# Reading the interface of a minibinder for ribosomal protein eL30

The starting design is a 91-residue helical minibinder, modelled against archaeal large ribosomal subunit protein eL30.

Starting design: MTRKEELAEIAEFYGFPYDPDEPDDPERLQRRLIRRARRSLRRQVEAMIREYRALVRNLRSEDDRERAEGYYLEIRAYLRTLDLLRRLGAQ

Target: MDVNRALRTVVLTGKAHIGIEQAKKAAKSGKAKMFVVAKNIKKEELETLKKLTKVPIYNYEGNNIQLGAACGKPFAISTLTIIEPGESNIMSLVS

Computed backbone of the complex, before any changes:
């Protein structure tokens, strides 16, 4: 599976939010289907998210700049919240 | 967290080499790292602001509003990091 293509497809055809605060919100509301976190996410942020939810968290192999680029953005993304996978097969990463 | 540890985290984030055993002047290396980090992060903030502004101009759904909030919060976090880098560079 091409993870980068799947991430781009989520951004283009699904619903996704960026940032730890949006991830916490989605974890508490039950809207999140999956989280994607950059290799260099702060340990405190990752542990906080893990405590809030049982929703799967995928550890992306690249840093936050690479995850941003995978999503088609010219800025870093440390945490991506997937609300709807759209046409992507992204959910197969955590099943 | 020490100044050295903060710079190491920043170097990892931006992919700049930081070797404490480097024979070059460590303070000179730190100043170069700080200048590069500030330039790169400023460009990223500017790009994120452009995305935020474009989204806000065309809000159509609750999802658009939540996405805009996400951009806003990330912009604020980047600005806090820029301020930290400015202060570290002034020492």
């Amino acid at each position: 599976m091409d993870v980068n293509r799947a991430l781009r497809t989520v951004v283009l055809t699904g619903k996704a939010h960026i940032g730890i605060e949006q991830a916490k919100k989605a974890a508490k509301s039950g809207k999140a289907k999956m989280f994607v976190v950059a290799k260099n996410i702060k340990k405190e942020e990752l542990e906080t998210l893990k405590k809030l939810t049982k929703v799967p968290i995928y550890n992306y192999e690249g840093n936050n700049i690479q995850l941003g680029a995978a999503c088609g953005k010219p800025f870093a993304i440390s945490t991506l919240t997937i609300i709807e996978p759209g046409e992507s097969n992204i959910m197969s990463l955590v099943s | 967290m020490t100044r050295k540890e903060e710079l190491a985290e920043i170097a990892e984030f931006y992919g700049f080499p930081y070797d404490p055993d480097e024979p070059d002047d460590p303070e000179r290396l730190q100043r170069r790292l700080i200048r590069r980090a500030r330039r790169s992060l400023r460009r990223q903030v500017e790009a994120m602001i452009r995305e935020y502004r474009a989204l806000v101009r065309n809000l159509r759904s609750e999802d658009d509003r939540e996405r805009a909030e996400g951009y806003y919060l990330e912009i604020r976090a980047y600005l806090r990091t820029l301020d930290l880098l400015r202060r570290l560079g002034a020492q």

The binder's second helix gathers around target F75, which lies in a loop. Its third helix crosses the strand at target K15 to I18 and the helix that follows, while its first reaches target N64. All structures and binding outcomes here are computed predictions, not assay results. Residues are the binder's unless marked as the target's.

## Q30E

Q30, in helix 2, has no lasting contact with the target. Does making it acidic matter?

Prediction: The substitution is predicted to impair binding. E30 also stays clear of the target, so contacts do not explain the loss.

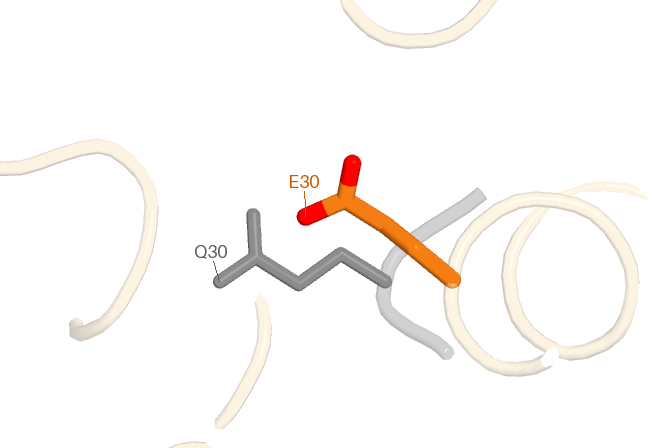
Q30E, with the old side chain gray and the new one orange; target residues, blue in other close-ups, are too distant to draw. Only one of the repeated predictions is pictured each time, with dashes for its possible hydrogen bonds; the text counts only contacts that most of the models share.

## E12L, E66A and E74R

E12 in helix 1 grazes target N40. In helix 3, E66 rests on target H17 and makes a backbone hydrogen bond to target Q22, while E74 lies against target I18 and G19. What follows from replacing all three glutamates?

Prediction: Predicted binding is much weaker, and the mutant cannot be placed reliably. Lost negative charge or arginine's bulk may contribute, but the substitutions cannot be separated.

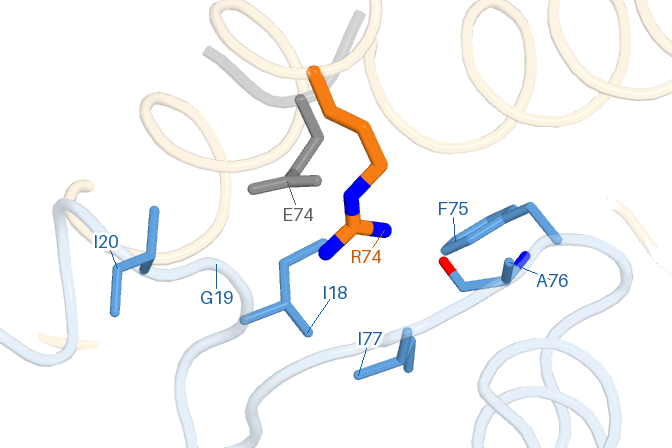
E74R overlaid on the earlier pose, near target I18, G19 and F75.

## F13A, D63R and L73E

F13 in helix 1 touches target N64. In helix 3, D63 meets target K15 and hydrogen-bonds to target H17, and L73 touches target E21. How does this combination fare?

Prediction: It is a poorer predicted binder. A13 makes a backbone hydrogen bond to target N64, and R63 forms a salt bridge with target E84. However, R63 sits beside target K15 and E73 against target E21, so like-charge repulsion may outweigh those gains.

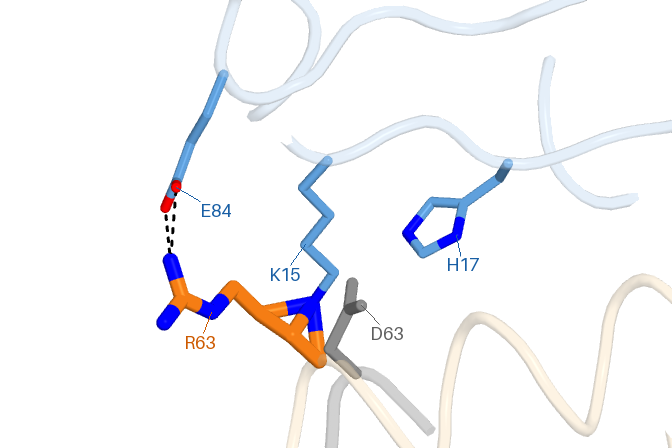
D63R with target K15, H17 and E84.

## D63G

What if D63 alone becomes glycine, removing the side chain that meets target K15 and H17?

Prediction: The calculation strongly disfavors this mutant and finds no dependable pose. Aspartate probably suits the neighboring lysine and histidine, and glycine may also loosen helix 3.

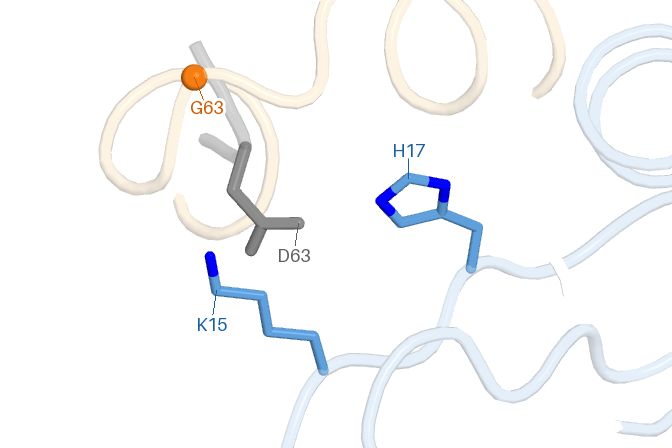
D63G overlaid on the earlier pose, beside target K15 and H17.

## E51R

E51 in helix 2 lies against target K73 and F75, forming a salt bridge with the lysine. What does reversing its charge do?

Prediction: It is predicted to destabilize the complex greatly, leaving the binder's placement uncertain. Attraction to target K73 presumably turns into repulsion.

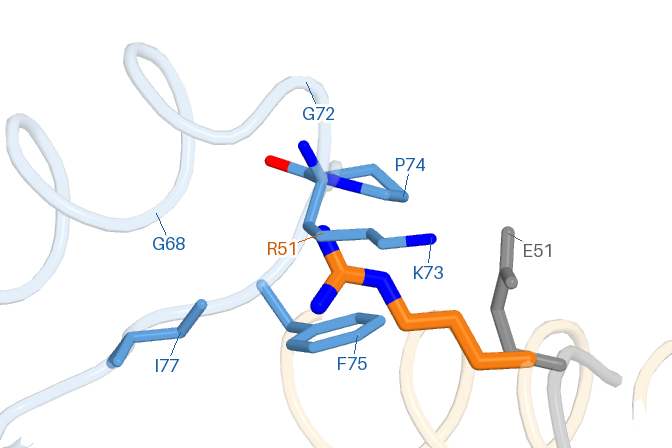
E51R overlaid on the earlier pose, near target K73, P74 and F75.

## M48R

M48, also in helix 2, presses against target F75. How does arginine, another long side chain, compare?

Prediction: This is a far poorer predicted binder, without a convincing pose. Flexible, nonpolar methionine fits well against an aromatic ring, and burying a charge there is probably costly.

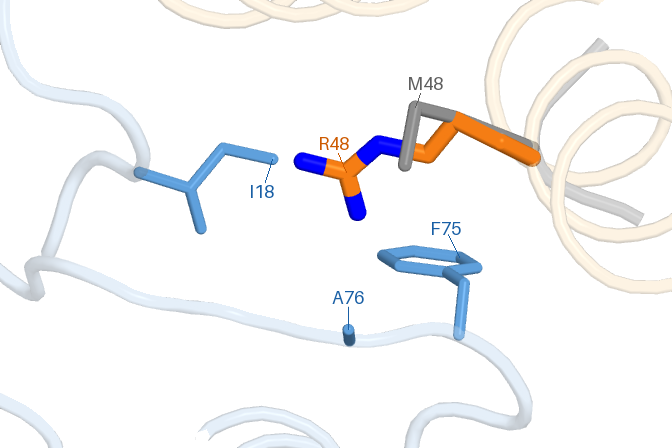
M48R overlaid on the earlier pose, near target I18, F75 and A76.

## F13W, E66Y and Y71I

F13 touches target N64, E66 meets target H17 and Q22, and Y71 in helix 3 spans target I18 and F75. What comes of redistributing the aromatic rings?

Prediction: The substitutions are predicted to impair binding severely. W13 spreads over target N40, I41, K42 and S78, and Y66 keeps the old contacts, but I71 no longer reaches target F75. The binder shifts, and Y78 loses its hydrogen bond to the backbone of target A76. Reduced cover of target F75 is one plausible cause among several.

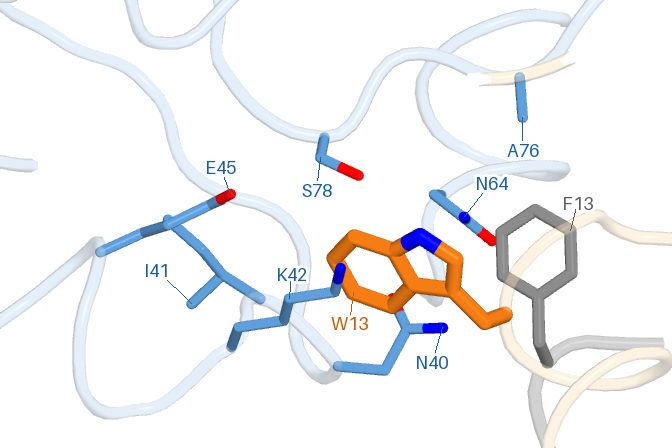
F13W among target N40, I41, K42, N64 and S78.

## Q44W, M48E and E74Q

Q44 in helix 2 rests on target F75 and hydrogen-bonds to the backbone of target A76. M48 shares that ring, and E74 touches target I18 and G19. What happens when all three change?

Prediction: Predicted binding is far weaker, and no trustworthy arrangement emerges. Tryptophan may disrupt the hydrogen bond, and glutamate seems ill suited to the ring, though neither is tested alone.

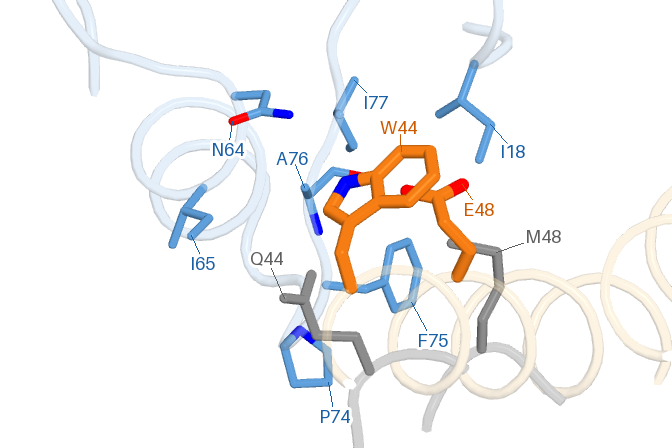
Q44W and M48E overlaid on the earlier pose, around target I18, F75 and A76.

## E74S

Does a small serine make a difference where E74 meets target I18 and G19?

Prediction: It is heavily disfavored by the calculation, with the docking left unresolved. E74 has no salt bridge to lose, so its reach may be what matters.

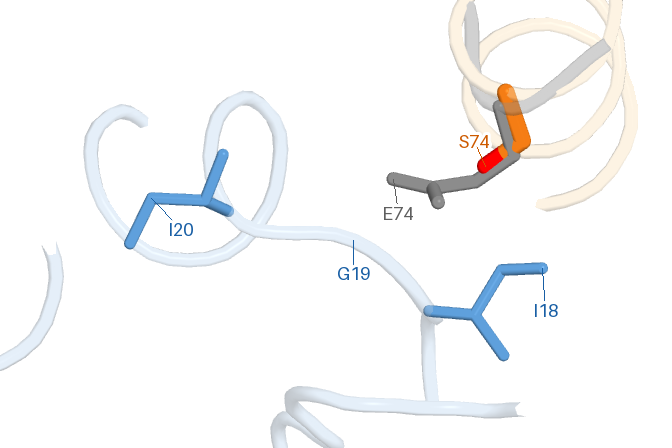
E74S overlaid on the earlier pose, beside target I18, G19 and I20.

## F16L

F16, in the loop after helix 1, has no lasting contact with the target. Does exchanging its ring for leucine matter?

Prediction: Predicted binding is much stronger, and this mutant replaces the start as the working design. L16 also lacks a target partner, while hydrogen bonds from E69 to target Q22 and from Y78 to target A76 disappear. Contacts do not explain the gain; the binder's own packing may have changed.

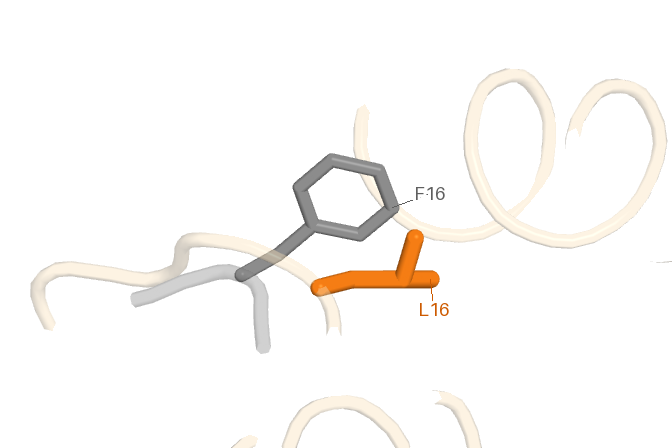
F16L, with the old binder overlaid on the new pose and no target residue near enough to draw.

## E6R, F13S and L29Q

F13 now touches target K42 and makes a backbone hydrogen bond to target N64. E6 in helix 1 and L29 in helix 2 have no regular target partners. How do these three substitutions fare?

Prediction: Together they are predicted to stabilize the complex, and all join the working design. S13 keeps the backbone bond, suggesting that the ring is dispensable. R6 and Q29 stay off the interface, and A47 loses touch with target P74, so the source of the gain is unclear.

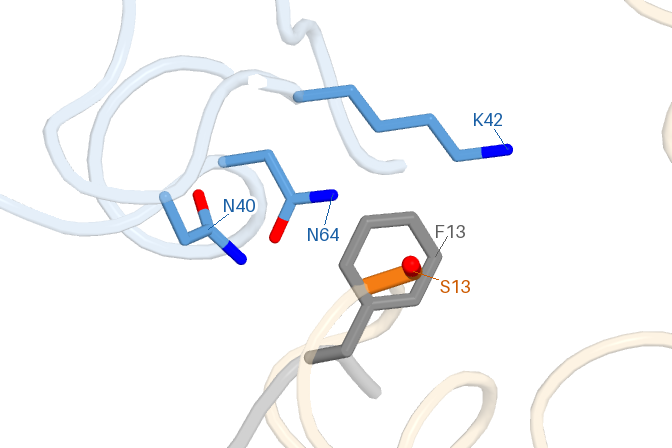
F13S with target N40, K42 and N64.

## L33F

L33 in helix 2 lies outside the interface. What does a larger, aromatic side chain do here?

Prediction: The mutant is a better predicted binder and becomes the working design. F33 makes no lasting target contact, but A47 now meets target F75 and E74 leaves target G19. The ring may subtly adjust how the helices sit.

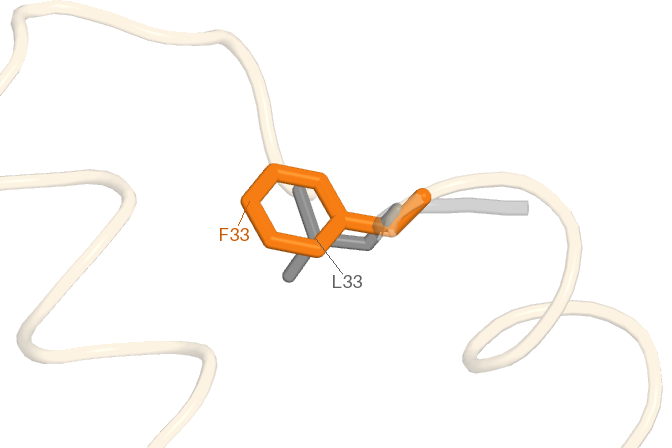
L33F, with no target residue close enough to show.

## Q44L

Q44 still touches target F75 and bonds to the backbone of target A76. How does nonpolar leucine compare?

Prediction: It is predicted to destabilize the complex markedly. L44 keeps the ring contact but cannot form the hydrogen bond, the likely reason for the loss. A47 also slips off target F75, while E74 regains target G19.

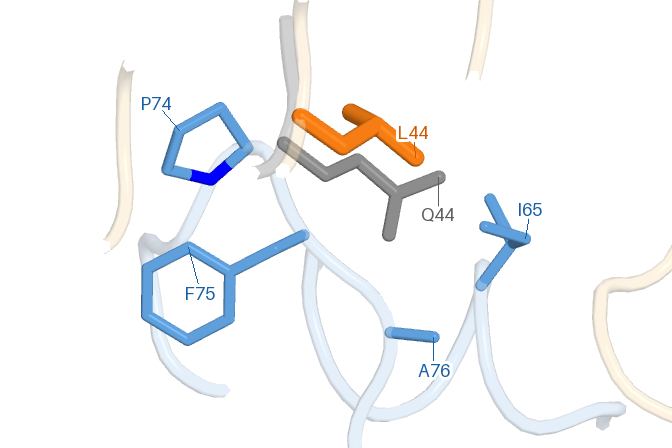
Q44L with target I65, P74, F75 and A76.

## L73Y

L73 lies against target E21. Does tyrosine, with its ring and hydroxyl, change anything?

Prediction: Predicted binding is essentially unchanged, so the working design keeps leucine. Y73 touches the same glutamate, and E74 regains target G19. The hydroxyl apparently adds little.

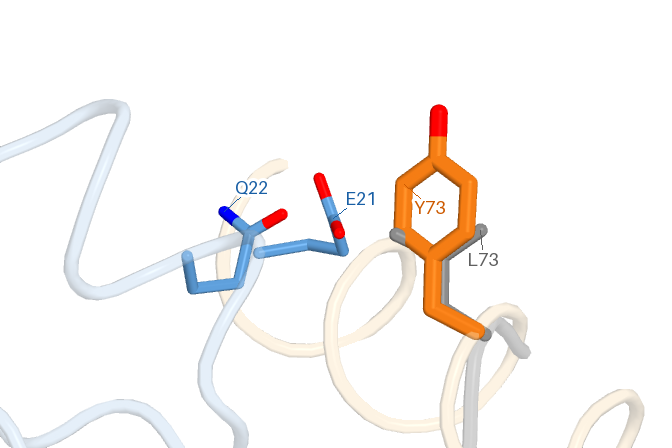
L73Y beside target E21 and Q22.

## L73F

And if phenylalanine takes the place of L73 against target E21?

Prediction: The calculation neither favors nor disfavors it, and leucine stays. Contacts match those of the tyrosine mutant, suggesting that this position accepts several bulky, uncharged side chains.

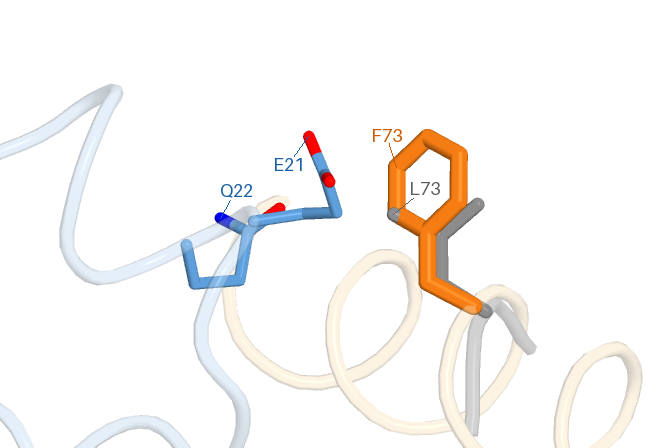
L73F beside target E21 and Q22.

## Y14F, Q44E and R67L

Y14 in helix 1 brushes target N64 and I65, Q44 engages target F75 and A76, and R67 in helix 3 skims target A16 and H17. What is the effect of changing them together?

Prediction: This is a much poorer predicted binder, with no settled pose. Charged glutamate cannot donate a hydrogen bond as glutamine does, which may explain the loss, although the other substitutions could contribute.

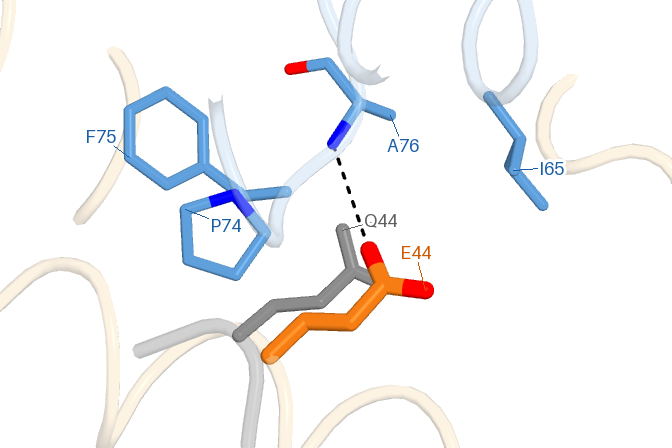
Q44E with target I65, P74, F75 and A76.

## S13Y, Q44F and G70W

S13 makes a backbone bond to target N64, Q44 meets target F75 and A76, and G70 in helix 3 just reaches target I18 and Q22. What happens when each becomes aromatic?

Prediction: The combination is predicted to impair binding greatly, and its placement is unreliable. Phenylalanine lacks glutamine's amide, and tryptophan may crowd the space that glycine leaves, but no single cause is isolated.

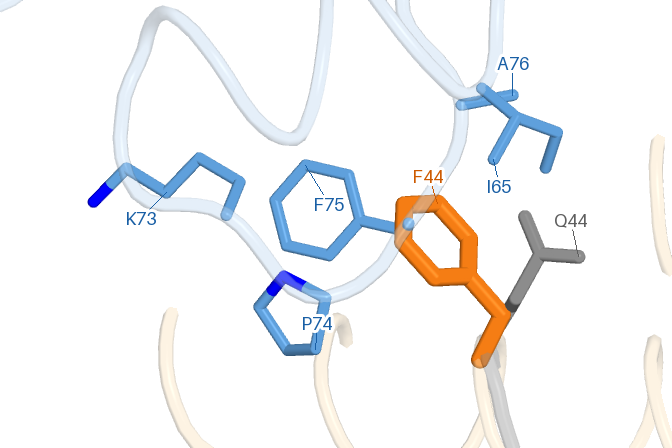
Q44F overlaid on the earlier pose, near target P74, F75 and A76.

## What eL30 asks of a binder

The best design overall carries E6R, F13S, F16L, L29Q and L33F, and its predicted binding is far stronger than the start's, with a confidently modelled interface.

Final design: MTRKERLAEIAESYGLPYDPDEPDDPERQQRRFIRRARRSLRRQVEAMIREYRALVRNLRSEDDRERAEGYYLEIRAYLRTLDLLRRLGAQ

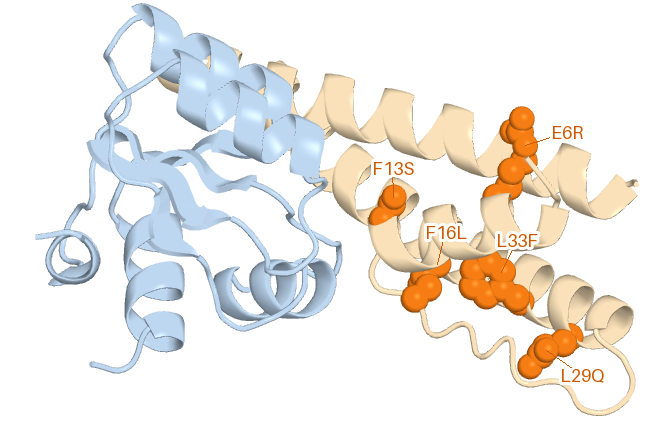
The final complex, with the target pale blue, the binder pale orange and side chains that differ from the start as orange spheres.

The predictions favor surrounding target F75 with an amide at Q44 that bonds to the backbone of target A76, nonpolar M48, and acidic E51 paired with target K73. Small A47 and aromatic Y71 complete that cluster, though neither is tested alone. Along the target's strand, they favor aspartate at 63 and the reach of glutamate at 74. E66 and E69 add modelled salt bridges to target K25.

Position 73 accepts leucine, phenylalanine or tyrosine, and serine suffices for the backbone contact at 13. The calculations disfavor arginine at 48 or 51, truncation at 63 or 74, and loss of the amide at 44. They favor preserving these contacts while varying positions away from the interface, as with leucine at 16 and phenylalanine at 33, although Q30E shows that such changes can also weaken predicted binding.